Target, a DUF1840 domain-containing protein from Pseudomonadota: MLVRFDSKVGAFSMFEKDARTMIKLMGHSDTIPGAILGADVEKTLQTFQTSLNEVAKQETQDRSTKSDDEEAEESVSVNRRAYPMLELLKKAAKHTETVMWDFDEKLV
Binder, a nanobody (VHH), as it stood at the start: EVQLVESGGGLVQAGESLRLSCAASGSISGFFSAGWYRQPPGKQREGVAAIYLSGSKKYAESVKGRFAISKANAKNTVYLQMNSLRPEDTAVYYCKVKLLTKTYWGQGTQVTVSS

Here is the predicted structure of the unmutated complex.
């Protein structure tokens, strides 16, 4: 299922598995739906950036314990999948705008 | 608690237009999404159009270019402009609003398009 992250400053969607990873990286319980109030977005951005840095450190330490294909795909995928969330949080922090997420509308 | 009331349905001929309104009993300025769904006779309910907090809009392929969704936050109302109506658009049309963690549905309004 697709999850949409939406704010007055922008929006994007991703598959539920990746969305739950992003929500956890924000330091939020991985509940859907959810929201980060505009006043809290700057702290959430800082938490998200710190979480991405910790993931990168862990991947460097663990690369010898996984197959090259699996570990390489996971590490690249997490950083690349995180980019839309990082850009949205940056814009929302700049404008003090709330970010919300929920399962996207399924249209025929 | 929010109540949604649809209006503007009716019987029209193919090629004509209708405008549906969905009046909310409370503020909808903080909604995640608002949308229109329809249930054709003997079929399951299907999504037609949605408008999001960002102002982005989505449409079912079958209605693109003919239908337009909009909102008026000051009036707590969501609209569906339906142009170039076809007999296949015949259905009960429902308003849906996701407000924070709650989803609200209207009672529905009948749209019948005769050939």
């Amino acid at each position: 299922m697709l999850v949409r992250f939406d704010s007055k400053v922008g929006a994007f969607s991703m598959f539920e598995k990746d969305a739950r990873t992003m929500i956890k990286l924000m330091g939020h319980s991985d509940t859907i739906p959810g929201a980060i109030l505009g006043a809290d977005v700057e702290k959430t951005l800082q938490t998200f950036q710190t979480s991405l840095n910790e993931v990168a450190k862990q991947e460097t330490q663990d690369r010898s314990t996984k197959s090259d294909d699996e570990e390489a795909e996971e590490s690249v995928s997490v950083n690349r999948r995180a980019y839309p969330m990082l850009e949205l949080l940056k814009k929302a922090a700049k404008h003090t705008e709330t970010v919300m997420w929920d399962f996207d509308e399924k249209l025929v | 608690e929010v109540q949604l009331v649809e209006s503007g349905g009716g019987l029209v001929q193919a090629g004509e237009s209708l405008r549906l309104s969905c009046a909310a009993s409370g503020s909808i300025s903080g909604f995640f999404s608002a949308g229109w769904y329809r249930q054709p006779p003997g079929k399951q309910r299907e999504g037609v159009a949605a408008i999001y907090l960002s102002g982005s809009k989505k449409y079912a392929e079958s209605v693109k270019g003919r239908f337009a969704i909009s909102k008026a936050n000051a009036k707590n109302t969501v609209y569906l402009q339906m142009n170039s109506l076809r007999p296949e658009d015949t259905a009960v049309y429902y308003c849906k609003v996701k407000l924070l963690t709650k989803t609200y549905w209207g009672q529905g309004t009948q749209v019948t398009v005769s050939s």

Residues are numbered sequentially along each chain. The target site combined strand residues R4, D6, S7, M100, W101, D102 and F103 with loop residues K8, P33, T98, D104, E105, K106 and L107. It was rich in acids, with greasy patches between them and basic R4 and K8 nearby. In the starting model, binder F32 (CDR1) lay against R4, D6, M100, W101 and D102. From CDR2, S54 hydrogen-bonded to D6, Y52 to D104, and K58 formed a salt bridge with D104. From CDR3, K96 paired with E105, and K98 with D102 and E105. Every effect below was worked out by comparing interface scores on computer-predicted structures; nothing was measured.

Round 1 paired S56N in CDR2 with L100I in CDR3. The double replacement is predicted to leave binding about unchanged, so the starting design remained the incumbent. S56 had only grazed target R4, and N56 did little more, adding a light touch on A11. L100 had brushed P33 and M100, while I100 rested against A35 and M100. Leucine and isoleucine are similar in size and greasiness, which may be why so little changed.

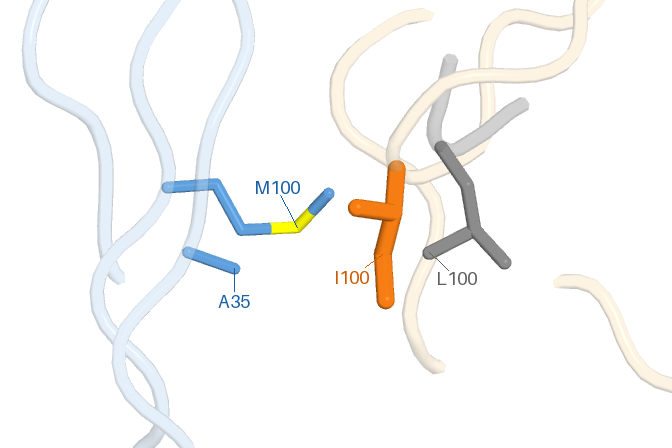
Close-up of L100I with target residues A35 and M100; the old side chain is gray, the new one orange and the target's residues blue. Here and below, any dashes link polar atoms that lie close in one sampled model; the text goes by what most predictions agree on, which may be fewer bonds.

Round 2 joined G30L in CDR1 to A50L in CDR2. The pair is predicted to strengthen binding, and it became the incumbent. G30 had only brushed M100, whereas L30 lay against T98. A50 had touched E105 alone; L50 reached both E105 and L107. The larger greasy side chains probably covered more of the target, though the round could not say which replacement mattered more.

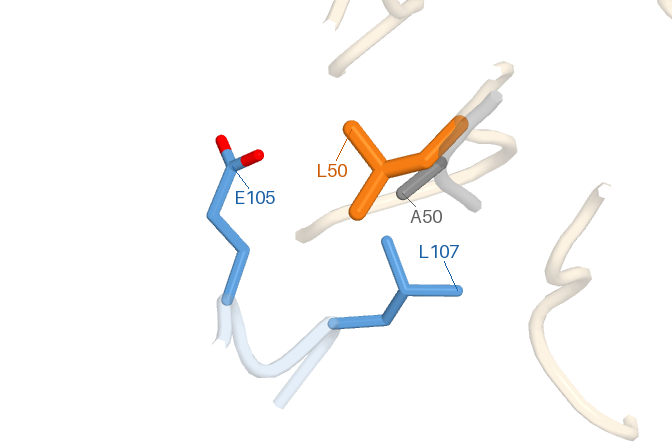
Close-up of A50L with target residues E105 and L107.

Round 3 tried S54Y in CDR2 with K98R in CDR3. This version is a poorer predicted binder than the incumbent, which stayed. S54 had made two hydrogen bonds to D6, one through its backbone; Y54 gave up both and spread over D6, S7 and K8. R98 kept the salt bridge to D102 and added one to E105. Losing the small polar partner for D6 may have cost more than the extra charge pairing returned.

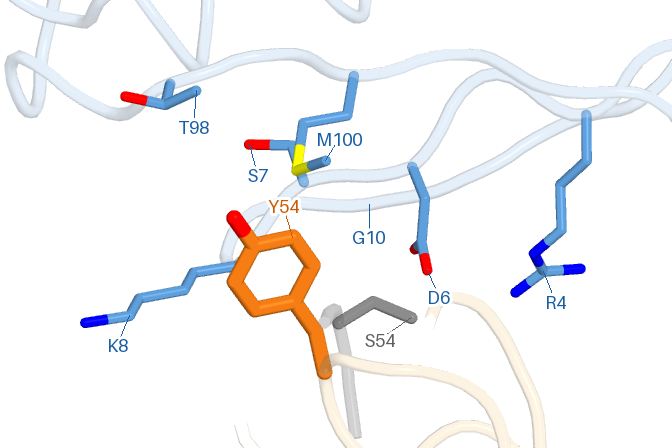
Close-up of S54Y with target residues R4, D6, S7, K8, G10, T98 and M100.

Round 4 combined two CDR2 replacements, L50A and Y52R. Together they are predicted to weaken binding greatly, and the incumbent stood. Before, L50 had covered E105 and L107, while Y52 lay on R4 and hydrogen-bonded to D104. The model gave no trustworthy placement for the new pair, so its contacts cannot be read. Alanine's shorter side chain would be expected to fill less space beside L107.

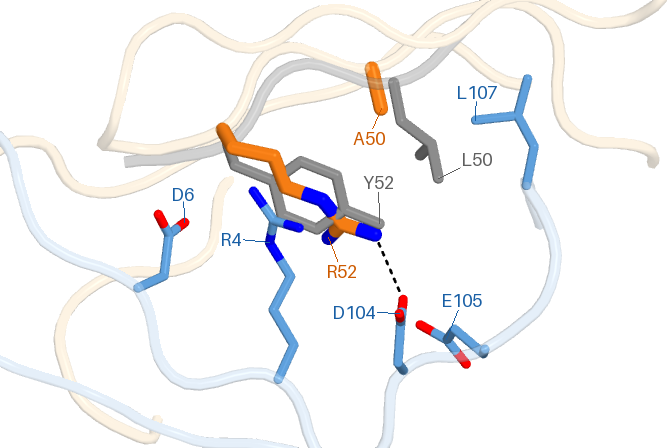
Close-up of Y52R and L50A with target residues R4, D6, D104, E105 and L107.

Round 5 made two gentler CDR2 changes, L50V and L53I. The result is a poorer predicted binder, and the incumbent was kept. V50 still met E105 but no longer L107, in keeping with its smaller size. I53 covered the same D6, S7, K8 and M100 as L53 had, but its backbone hydrogen bond to D6 was gone. Either loss could have contributed.

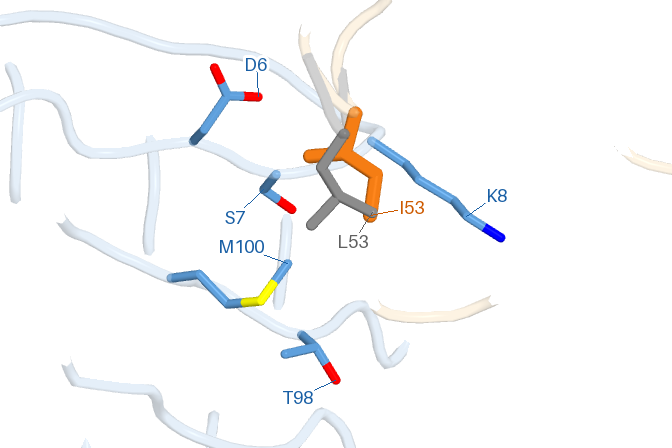
Close-up of L53I with target residues D6, S7, K8, T98 and M100.

Round 6 set Y52R in CDR2 beside T101Y in CDR3. Predicted binding came out about level with the incumbent, which was retained. R52 exchanged the tyrosine's hydrogen bond to D104 for a salt bridge, yet it also sat near R4, another positive charge. Meanwhile K58 lost its own salt bridge to D104. T101 had rested on P33, but Y101 found no lasting contact. The gains and losses in charge pairing may have roughly cancelled.

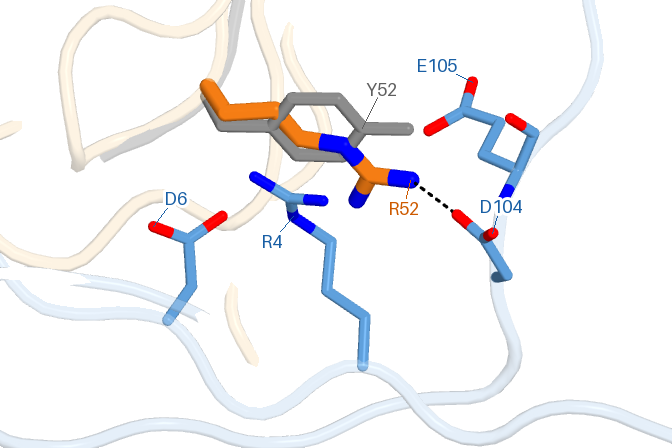
Close-up of Y52R with target residues R4, D6, D104 and E105.

Round 7 placed two acids in CDR2, Y52E and S56D. This design is predicted to bind far more weakly, and the incumbent carried on. Both acids formed salt bridges with R4, where Y52 had lain flat and S56 had merely grazed. But E52 gave up the hydrogen bond to D104 and now sat close to D6 and D104. Repulsion between like charges probably outweighed the new pairing.

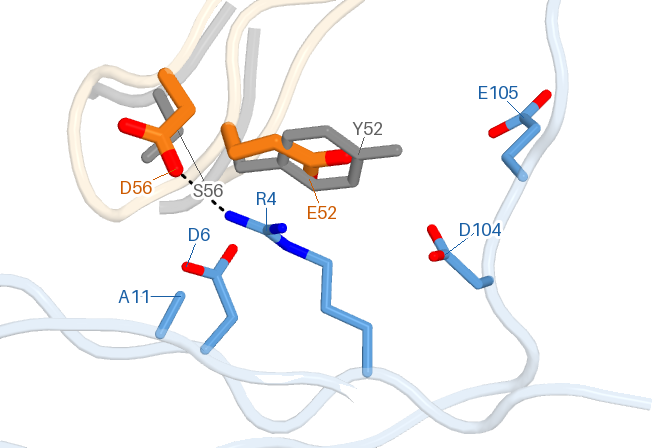
Close-up of Y52E and S56D with target residues R4, D6, A11, D104 and E105.

Round 8 returned to the same two CDR2 positions with L50D and Y52R. The computed outcome was much weaker binding, so the incumbent held. R52 again formed a salt bridge with D104 while crowding R4. D50 just grazed L107 and lost the contact with E105 that L50 had made. Since Y52R was tolerated beside T101Y, the change at position 50 is the likelier culprit: an acid suits neither greasy L107 nor acidic E105.

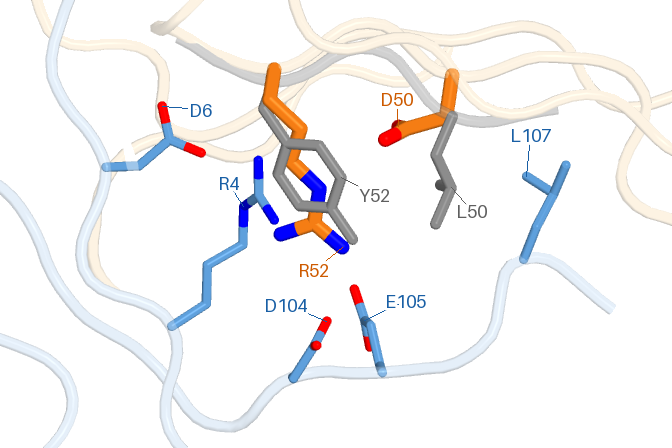
Close-up of Y52R and L50D with target residues R4, D6, D104, E105 and L107.

Round 9 tested S54H in CDR2 and T101F in CDR3. The pair is a poorer predicted binder, and the incumbent stayed in place. H54 kept the backbone hydrogen bond to D6 but lost the side-chain one, leaning instead on G10 and A11. F101 rested on P33 just as T101 had. The missing side-chain bond to D6 is a plausible reason, though not an isolated one.

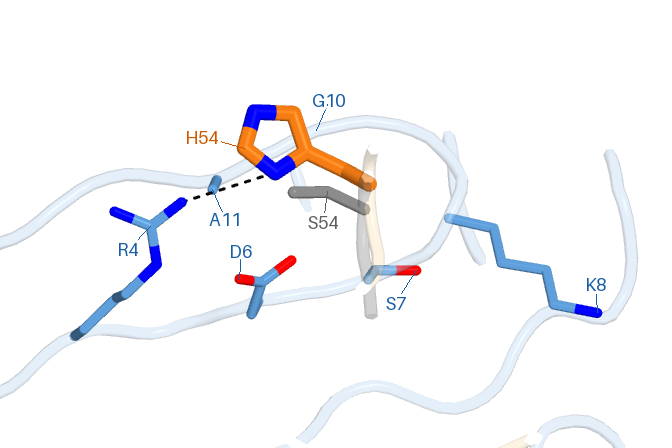
Close-up of S54H with target residues R4, D6, S7, K8, G10 and A11.

Round 10 brought S54A in CDR2 together with L100T in CDR3. Binding is predicted to weaken, and the incumbent was unchanged. A54 retained only its backbone hydrogen bond to D6, having no polar group to replace the serine's. T100 lightly touched P33, G34, A35 and M100, where L100 had lain more firmly on M100. Less greasy cover and a lost polar contact both fit the drop.

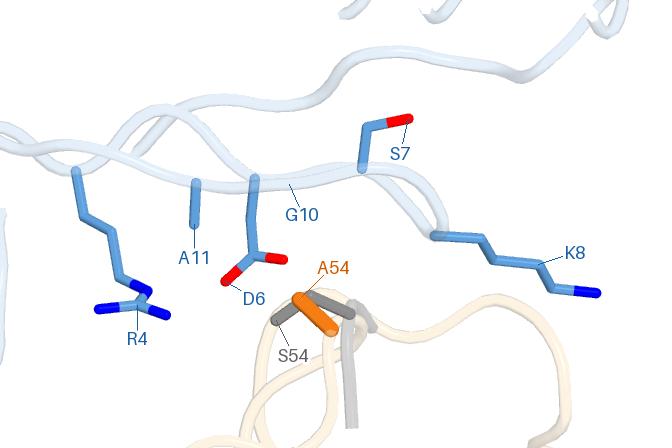
Close-up of S54A with target residues R4, D6, S7, K8, G10 and A11.

Round 11 swapped L30R in CDR1 and T101L in CDR3. Predicted binding hardly moved, and the incumbent kept its place. L30 had lain against T98; R30 only skimmed M100. T101 had sat on P33, while L101 held no lasting contact, though neighboring L100 now reached P33 and G34. That shift may have made up for some of the loss, and it suggests that neither original side chain was indispensable.

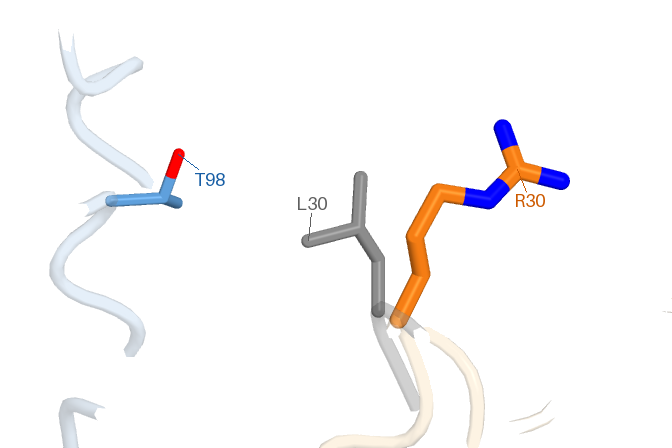
Close-up of L30R with target residue T98.

Round 12 altered neighbors in CDR3 with L100M and T101S. This was a poorer predicted binder, and the incumbent remained. L100 had rested on M100 of the target, but the binder's new M100 found no lasting partner. S101 just skimmed P33, which T101 had covered better. The thinner greasy contact offers a modest explanation.

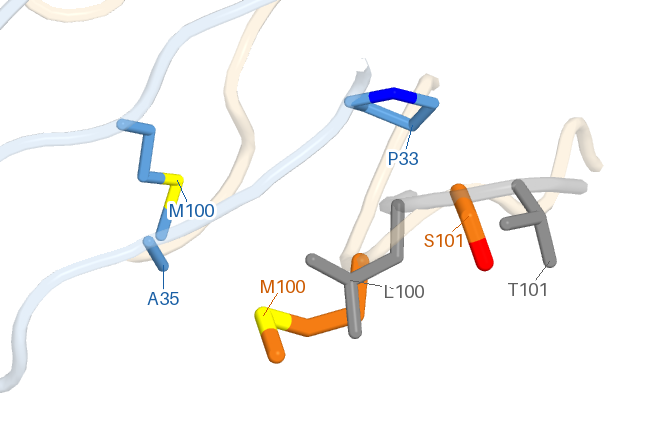
Close-up of L100M and T101S with target residues P33, A35 and M100.

Round 13 cut two side chains back, Y52G in CDR2 and T101A in CDR3. The pair is predicted to weaken binding severely, and the incumbent stood. Y52 had covered R4 and hydrogen-bonded to D104, and T101 had rested on P33. No reliable placement emerged for the new version, so its contacts say nothing. Glycine, lacking a side chain, could not replace what the tyrosine had supplied.

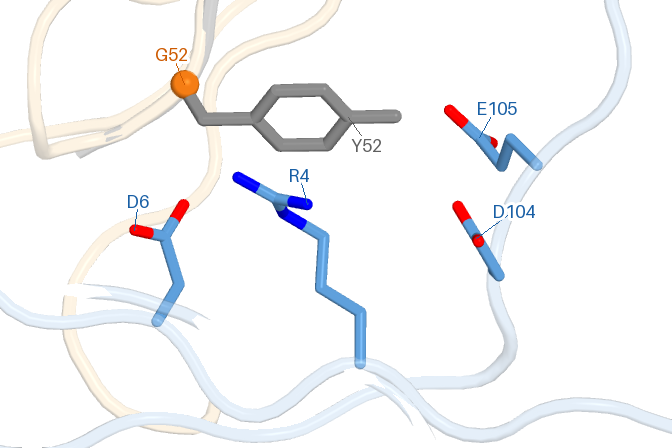
Close-up of Y52G with target residues R4, D6, D104 and E105.

Round 14 changed adjacent CDR2 residues, L53H and S54Y. The prediction was close to a tie, and the incumbent was retained. H53 kept only M100 from the contacts of L53, and lost the backbone hydrogen bond to D6. Y54 gave up both serine bonds to D6 but spread across D6, S7, K8 and M100. The broad tyrosine may have covered ground that position 53 surrendered.

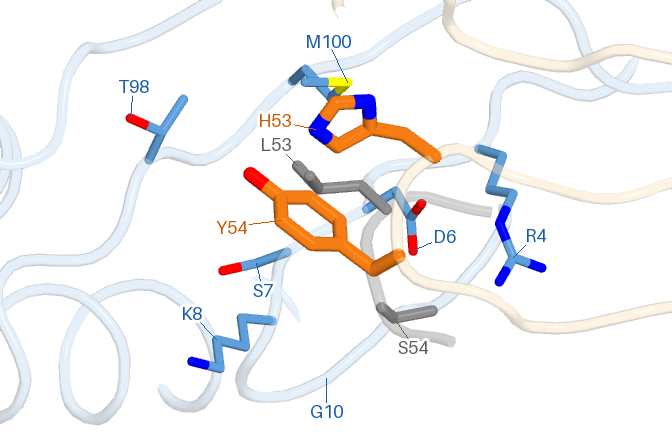
Close-up of S54Y and L53H with target residues R4, D6, S7, K8, G10, T98 and M100.

Round 15 paired F32M in CDR1 with K58G in CDR2. It is predicted to weaken binding, leaving the incumbent as it was. M32 still met M100, W101 and D102, but no longer R4 or D6. K58 had formed a salt bridge with D104 and a hydrogen bond to the backbone of E105; G58 only skimmed L107. Removing a positive charge beside acids probably hurt, but the aromatic ring was lost too.

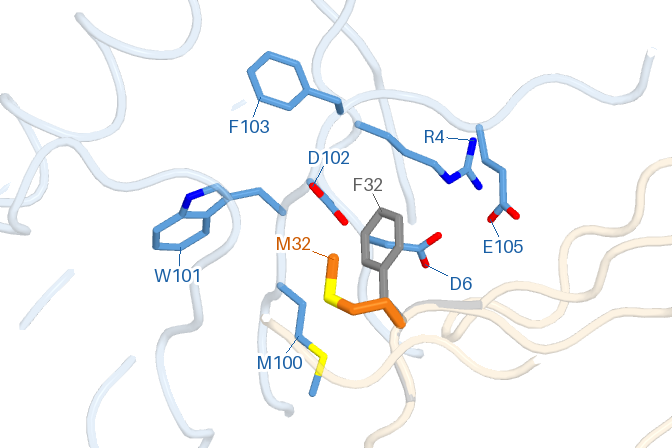
Close-up of F32M with target residues R4, D6, M100, W101, D102, F103 and E105.

Round 16 joined L53F in CDR2 to T101G in CDR3. The pair is predicted to strengthen binding greatly, and it became the new incumbent. F53 left D6, S7 and K8 and settled against T98 and M100, giving up the backbone hydrogen bond to D6. G101 only skimmed P33 and D102, while S54 gained contact with S7. K58 lost its polar contacts with D104 and E105. An aromatic ring suits greasy M100, but the contacts do not fully explain so large a gain.

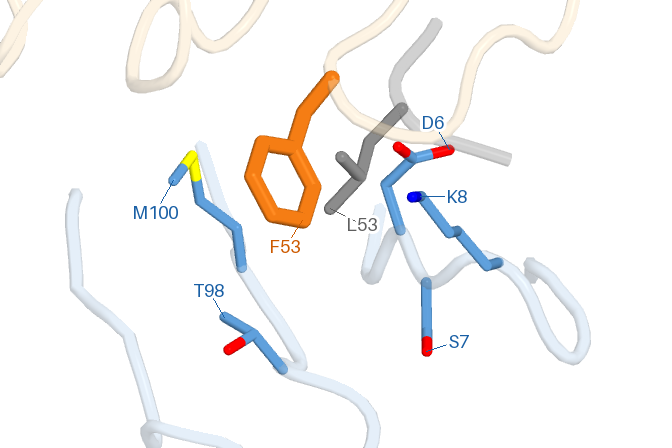
Close-up of L53F with target residues D6, S7, K8, T98 and M100.

Round 17 applied F53L in CDR2 and K98R in CDR3 to this new incumbent. The result is a far poorer predicted binder, and the incumbent stayed. L53 recovered its contacts with D6, S7, K8 and M100, including the backbone hydrogen bond, but left T98. R98 kept the salt bridge to D102 and lost the hydrogen bond to the backbone of F103 that K98 had made. More contacts around position 53 evidently did not mean stronger predicted binding.

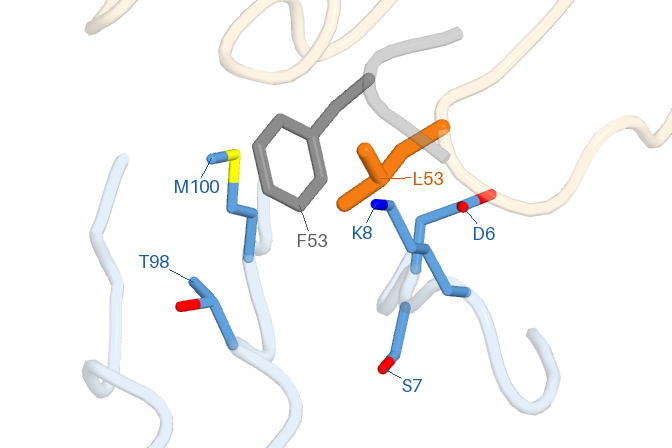
Close-up of F53L with target residues D6, S7, K8, T98 and M100.

Round 18 combined S33L in CDR1 with F53E in CDR2. Binding is predicted to weaken, and the incumbent was kept. S33 had hydrogen-bonded to E105; L33 still lay against it but could not make that bond. E53 gained a salt bridge with K8 and a backbone hydrogen bond to D6, but dropped T98. A greasy residue facing an acid, and an acid placed near D6, are both plausible costs.

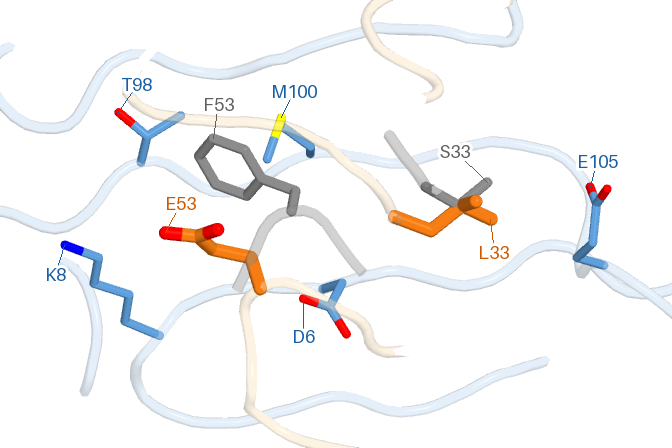
Close-up of F53E and S33L with target residues D6, K8, T98, M100 and E105.

The best design overall was the one from round 16, carrying G30L, A50L, L53F and T101G, and it is predicted to bind far better than the starting nanobody: EVQLVESGGGLVQAGESLRLSCAASGSISLFFSAGWYRQPPGKQREGVALIYFSGSKKYAESVKGRFAISKANAKNTVYLQMNSLRPEDTAVYYCKVKLLGKTYWGQGTQVTVSS

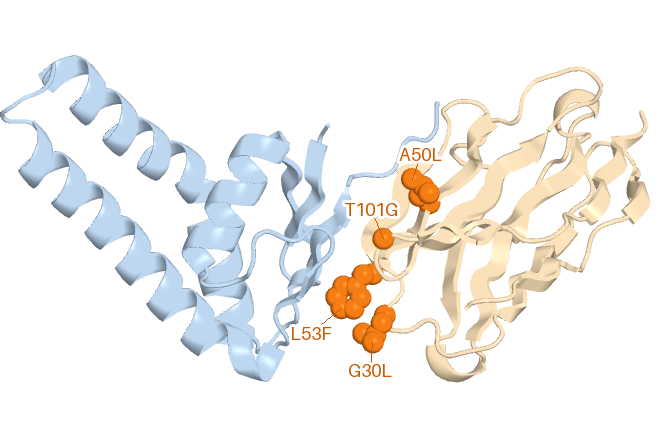
The whole final complex, with the target pale blue, the binder pale orange and the side chains that differ from the start shown as orange spheres.

For this target, the predictions favor a binder that sets greasy side chains against M100, T98 and L107 and meets the surrounding acids with polar or positive ones. Position 50 favored leucine: valine, alanine and aspartate all accompanied losses. At 53, phenylalanine came with the largest gain, and replacing it with leucine or glutamate came with losses, always alongside another edit. Position 52 favored tyrosine; arginine was tolerated once, while glutamate and glycine appeared only in much weaker versions. Serine at 54 suited D6, although tyrosine held level in one pairing. Lysine at 98 looked preferable to arginine, which fared poorly in both its trials. F32, S33 and K58 seem worth keeping, each on the evidence of a single paired trial, and K96, which faces E105, was never tested. Position 101 gave no simple rule: glycine accompanied the large gain, but alanine a large loss. Above all, the predictions advise against new acids near D6, D104 and E105, and against trimming the leucine at 50.